How does a small protein grip a surface rich in negative charge? This site mixes aspartates and glutamates, which are costly to take out of water, with aromatic rings, prolines and a few arginines. The target is a DUF4240 domain-containing protein from Nonomuraea, and the binder is a helical minibinder of 86 residues.

Target sequence: MDIDAFWDLIERSAHESETKQERLRWLHERLVTRPAEEIADFASWMQEARLKADTNLVWGAAYELDLVGGLDSVWYFQMWLVGLGRQTFERVTSDPDSLAEVPAVQHYLYLQSNRIPRTDEDWPEFEELDYVAGKAWIRVTGKDWDALADILQARGYVLNGLPSPTDEDWDPDDPEESARRFPRCTSYMRQLYGRA

Starting binder: DRLADRPRLLRDYLGADPESDDPDELRRALLAMLAPGLTPEELDEVGDELEEFVAAAAAAKDDPRARRRVFDDFRRFYRRVRRERR

All structures and binding effects here are computed, with none measured. In each round a script mutates the parent sequence, meaning the best binder so far.

Round 1. Binder residues Arg6, in a loop, and Leu30, in helix 2, make no steady target contact. What does R6L+L30M do?

Prediction: The modelled interaction gets stronger, and both mutations are kept. Leu6 grazes target Pro163, Met30 makes no steady contact, and binder Tyr13 gains contacts with target Tyr63 and Val68. The benefit may be indirect, and neither mutation can be credited alone.

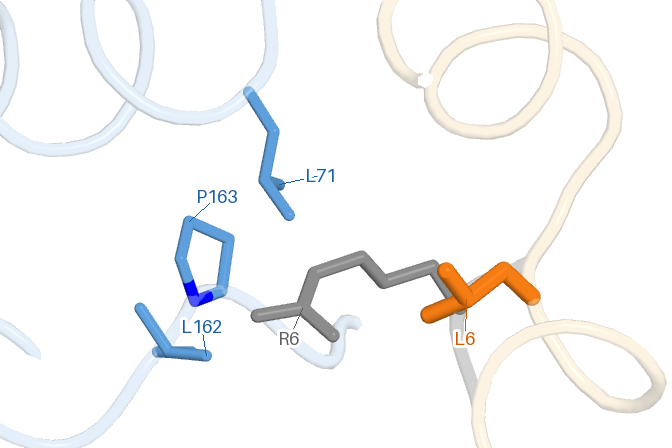
R6L beside target Leu71, Leu162 and Pro163, with the old side chain gray, the new one orange and target residues blue. In every panel, a dashed line is a polar contact in that particular model; the text goes by what most predictions agree on, which may be fewer bonds.

Round 2. Binder Asp5 has no steady partner, its loop neighbour Pro7 touches target Asn56 and Asp169, and binder Leu9, in helix 1, meets target Asn56, Trp59, Tyr63 and Pro172. How does D5G+P7R+L9A fare?

Prediction: The combination is predicted to weaken binding and is dropped. The binder shifts, its Arg7 hydrogen-bonding to target Pro163 and Ser164 while its Gly5 and Ala9 make only faint contact. Lost hydrophobic packing at position 9 is one plausible cause.

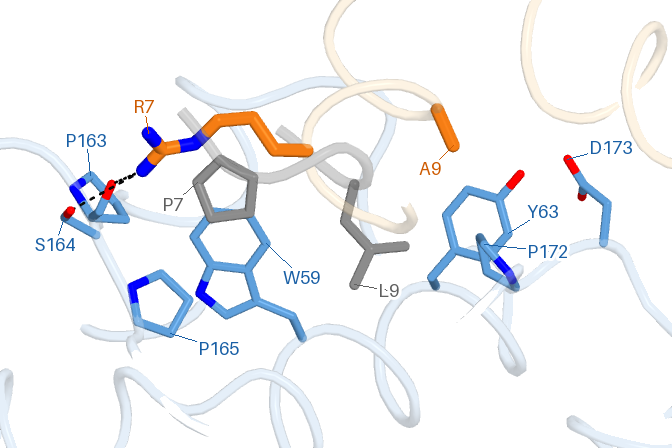
L9A and P7R near target Trp59, Tyr63, Pro163, Ser164 and Pro172, with the old binder overlaid on the new pose.

Round 3. In binder helix 4, Arg76 hydrogen-bonds to the backbone of target Asp66 and lies near target Arg118. What follows from R76I?

Prediction: R76I is predicted to strengthen binding and joins the parent sequence. Ile76 rests against target Asp66, Val68 and Gly69. It probably helps by adding nonpolar contact and removing repulsion between the arginines.

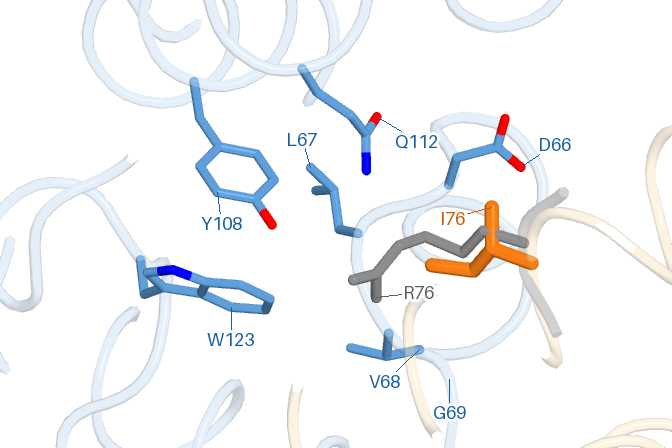
R76I among target Asp66, Val68 and Gly69.

Round 4. Ala4, in the binder's opening loop, has no steady contact, while its Leu9 lies against a target patch including Trp59, Tyr63, Trp170 and Pro172. What about A4S+L9A?

Prediction: The modelled interaction gets weaker, so the parent sequence stands. Ser4 finds no partner, and Ala9 retains only target Pro172. As in round 2, alanine seems too small for this patch, though L9A is never tested alone.

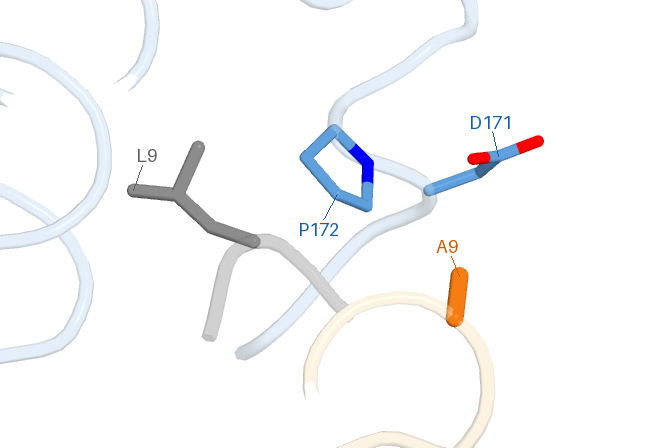
L9A beside target Asp171 and Pro172, with the old binder overlaid on the new pose.

Round 5. Arg82, in binder helix 4, hydrogen-bonds to target Tyr63 and forms a salt bridge with target Asp173. What does R82K do?

Prediction: Modelled binding is about the same, and Arg82 stays. Lysine loses the hydrogen bond but keeps the salt bridge, suggesting that a positive charge is enough here.

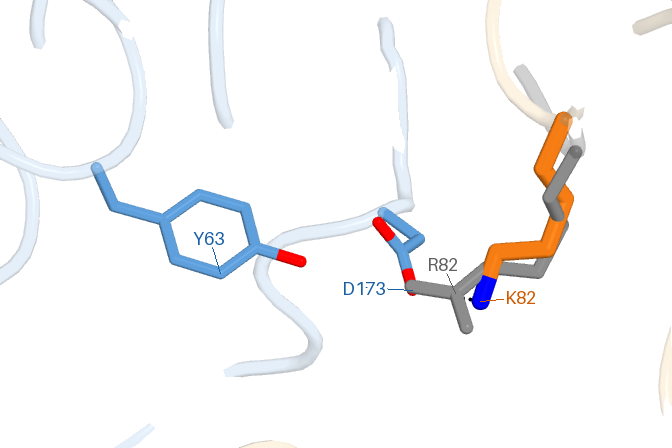
R82K with target Tyr63 and Asp173.

Round 6. In binder helix 4, Asp72 touches target Gly69 and hydrogen-bonds to target Ser73, close to target Glu125. Binder Asp73 pairs with target Arg118. How does D72A+D73N fare?

Prediction: The pair is predicted to weaken binding greatly and is discarded. The binder cannot be placed reliably, so its new contacts are unknown. Losing the hydrogen bond and salt bridge may outweigh any relief of repulsion from target Glu125.

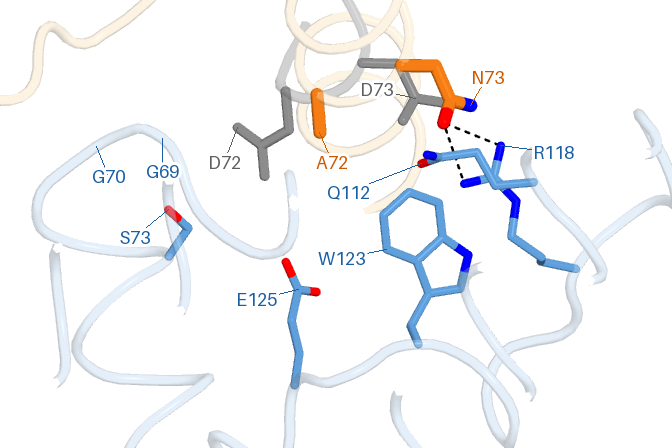
D72A+D73N near target Gly69, Ser73, Arg118 and Glu125.

Round 7. Binder Arg69, also in helix 4, forms salt bridges with target Asp120 and Glu125 and lies against target Trp123. What happens with R69M?

Prediction: The modelled interaction gets much weaker, with no trustworthy pose, and Arg69 stays. Methionine is long and flexible but uncharged, so the lost salt bridges are the likely cause.

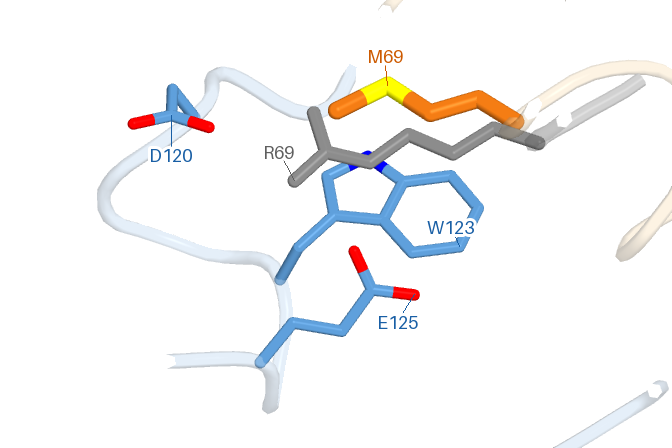
R69M overlaid on the earlier pose, with target Asp120, Trp123 and Glu125.

Round 8. Binder Ala4 has no steady partner, and binder Pro7 touches target Asn56 and Asp169. Asp12, in binder helix 1, hydrogen-bonds to target Tyr63 near target Asp173. What does A4S+P7R+D12E do?

Prediction: These mutations are predicted to weaken binding, and none is kept. In a shifted pose, Arg7 meets target Trp59, while Ser4 and Glu12 lack steady contacts. Binder Arg8 loses its bonds to target Asp169, which may contribute.

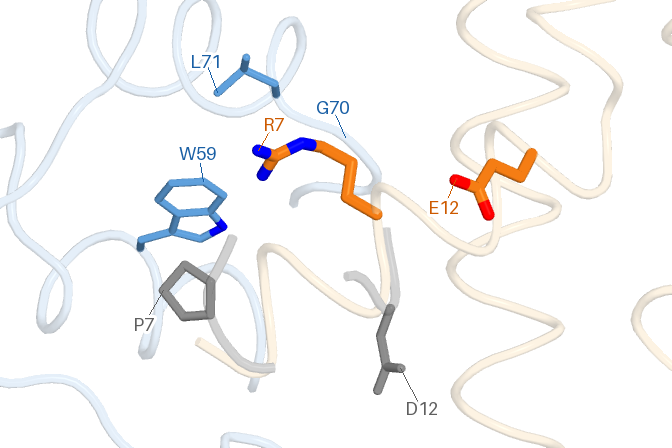
P7R and D12E near target Trp59, Gly70 and Leu71, with the old binder overlaid on the new pose.

Round 9. Binder Asp12 bonds to target Tyr63, binder Arg69 bridges target Asp120 and Glu125, and Arg80 in binder helix 4 touches target Tyr193. What about D12H+R69F+R80I?

Prediction: Modelled binding becomes far weaker, the pose is uncertain, and the set is dropped. Phenylalanine cannot form salt bridges, which fits round 7, although the other mutations may share the blame.

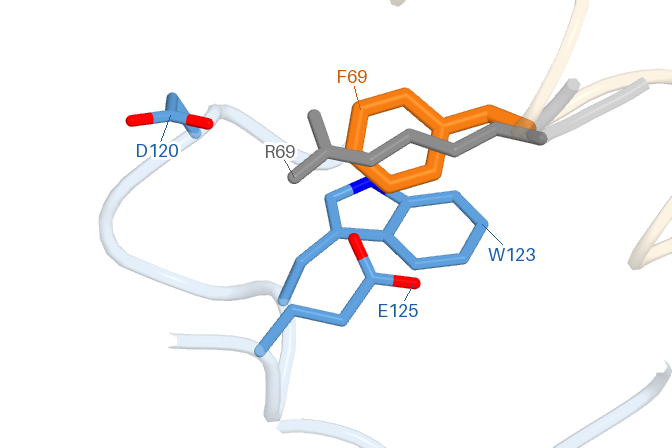
R69F overlaid on the earlier pose, beside target Asp120, Trp123 and Glu125.

Round 10. Leu6, in the binder's opening loop, brushes target Leu71 and Pro163. How does L6M fare?

Prediction: The modelled interaction is essentially unchanged, and Leu6 remains. Methionine makes the same light contacts, so either nonpolar side chain seems to serve.

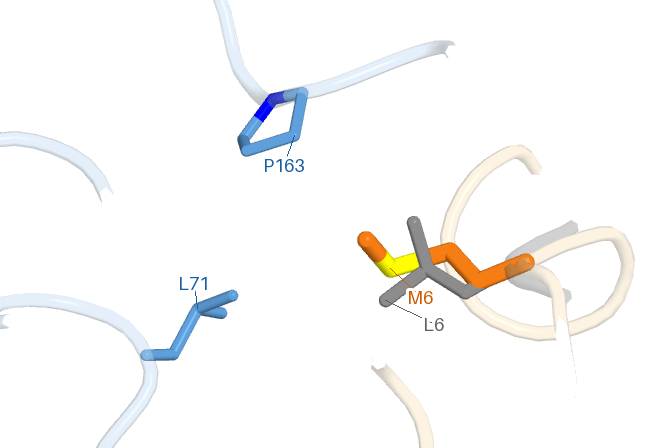
L6M next to target Leu71 and Pro163.

Round 11. In the same loop, binder Arg2 just reaches target Leu162. What follows from R2Y?

Prediction: R2Y is predicted to weaken binding and is set aside. The pose moves, Tyr2 grazes target Pro172, and binder Pro7 and Arg8 lose contacts with target Asp169. The faint contacts of position 2 do not themselves explain the result.

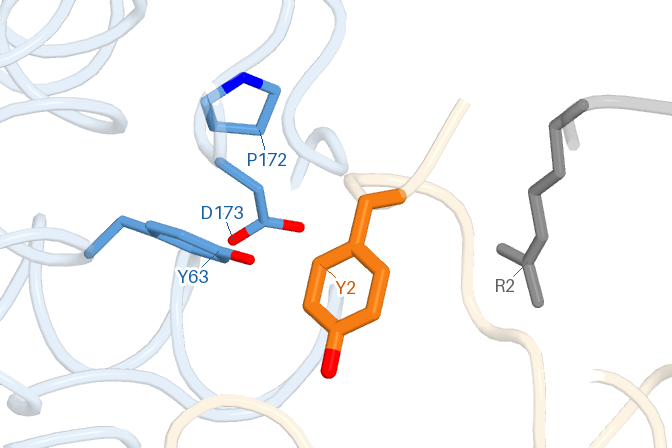
R2Y near target Tyr63, Pro172 and Asp173, with the old binder overlaid on the new pose.

Round 12. Binder Arg69 contacts target Asp120, Trp123 and Glu125. What does R69Q do?

Prediction: Binding is predicted to weaken sharply, leaving no dependable pose, and the parent sequence stands. Glutamine can donate hydrogen bonds, but polarity without charge appears insufficient beside these carboxylates.

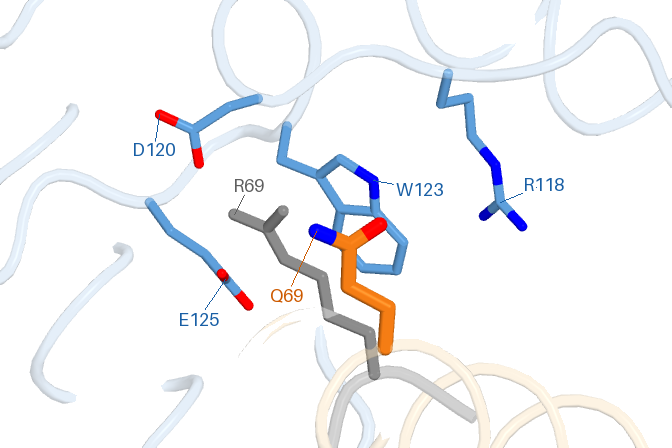
R69Q overlaid on the earlier pose, with target Arg118, Asp120, Trp123 and Glu125.

Round 13. Binder Leu14, in a loop, touches target Leu71. In binder helix 4, Arg68 lies against target Tyr76 and shares target Glu125 with its neighbour Arg69. What happens with L14N+R68A+R69A?

Prediction: The modelled interaction gets far weaker, with no reliable placement, and the mutations are rejected. Losing Arg69 could be sufficient, so the separate roles of Leu14 and Arg68 remain unresolved.

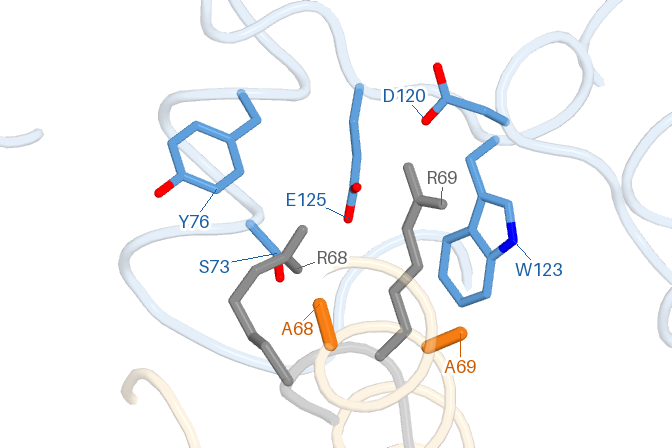
R68A and R69A overlaid on the earlier pose, near target Tyr76, Asp120, Trp123 and Glu125.

Round 14. Leu10, in binder helix 1, contacts target Trp59 and Pro165. Arg83, in binder helix 4, pairs with target Glu64 and Asp173 and bonds to the backbone of target Pro172. How does L10Q+R83E fare?

Prediction: This pair is predicted to weaken binding greatly and is not kept. The binder shifts, Gln10 only skims target Gly69, and Glu83 has no steady partner. A polar group on a hydrophobic patch and an acid facing other acids could both be costly.

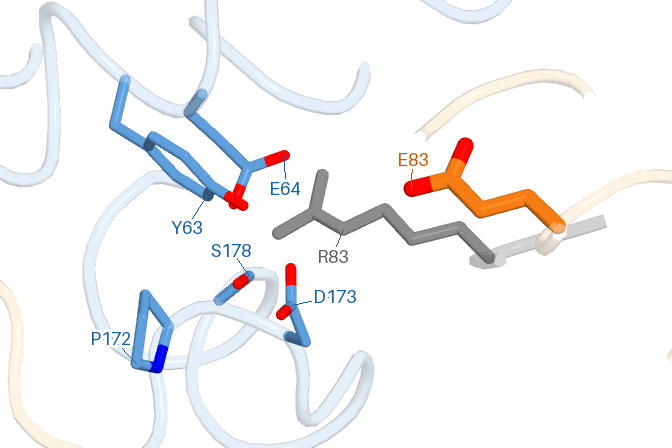
R83E with target Glu64, Pro172 and Asp173.

Round 15. In binder helix 4, Arg65 pairs with target Asp120 and Glu128. Binder Tyr78, in that helix, and Asp5, in the opening loop, lack steady contacts. What does D5G+R65K+Y78H do?

Prediction: The modelled interaction gets stronger, and all three mutations are kept. Lys65 pairs only with target Asp120, Gly5 brushes target Pro163, and His78 has no steady contact. Binder Leu10 gains packing against target Val74 and Pro163, but other contacts are lost, so the cause is unclear.

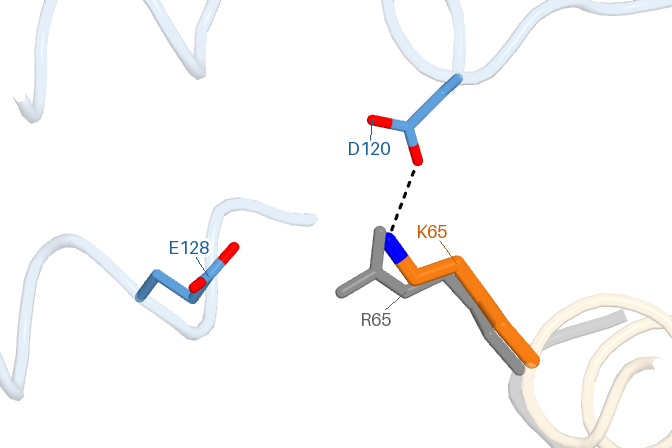
R65K beside target Asp120 and Glu128.

The best design overall carries D5G+R6L+L30M+R65K+R76I+Y78H. It is predicted to bind far more strongly than the start, with a confidently modelled interface.

Final binder: DRLAGLPRLLRDYLGADPESDDPDELRRAMLAMLAPGLTPEELDEVGDELEEFVAAAAAAKDDPKARRRVFDDFRIFHRRVRRERR

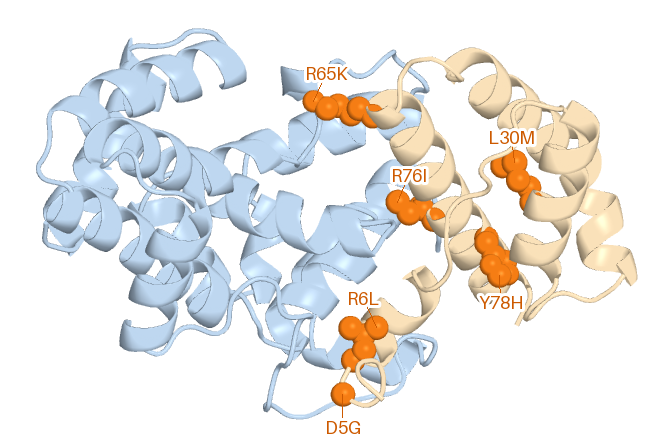
The whole final complex, with the target pale blue, the binder pale orange and side chains that differ from the start as orange spheres.

For this target, the predictions favor a positively charged helix 4 facing the acidic surface. The clearest case is binder Arg69, against target Asp120, Trp123 and Glu125. Binder Lys65, Arg68, Arg79, Arg80 and Arg83 add salt bridges, and position 82 accepts arginine or lysine. Near target Arg118 the preference changes, with the binder offering a nonpolar Ile76 and an acidic Asp73.

On helix 1, the predictions favor sizeable hydrophobic side chains at binder positions 9 and 10, around target Trp59, though that evidence comes from combined mutations. Nearby, binder Arg8 pairs with target Asp169, and binder Tyr13 covers target Val68 to Leu71. The modelled results argue against neutralizing binder Arg69 or removing its Asp72 and Asp73 together. Less directly, they discourage shrinking Leu9, making Leu10 polar or reversing the charge of Arg83.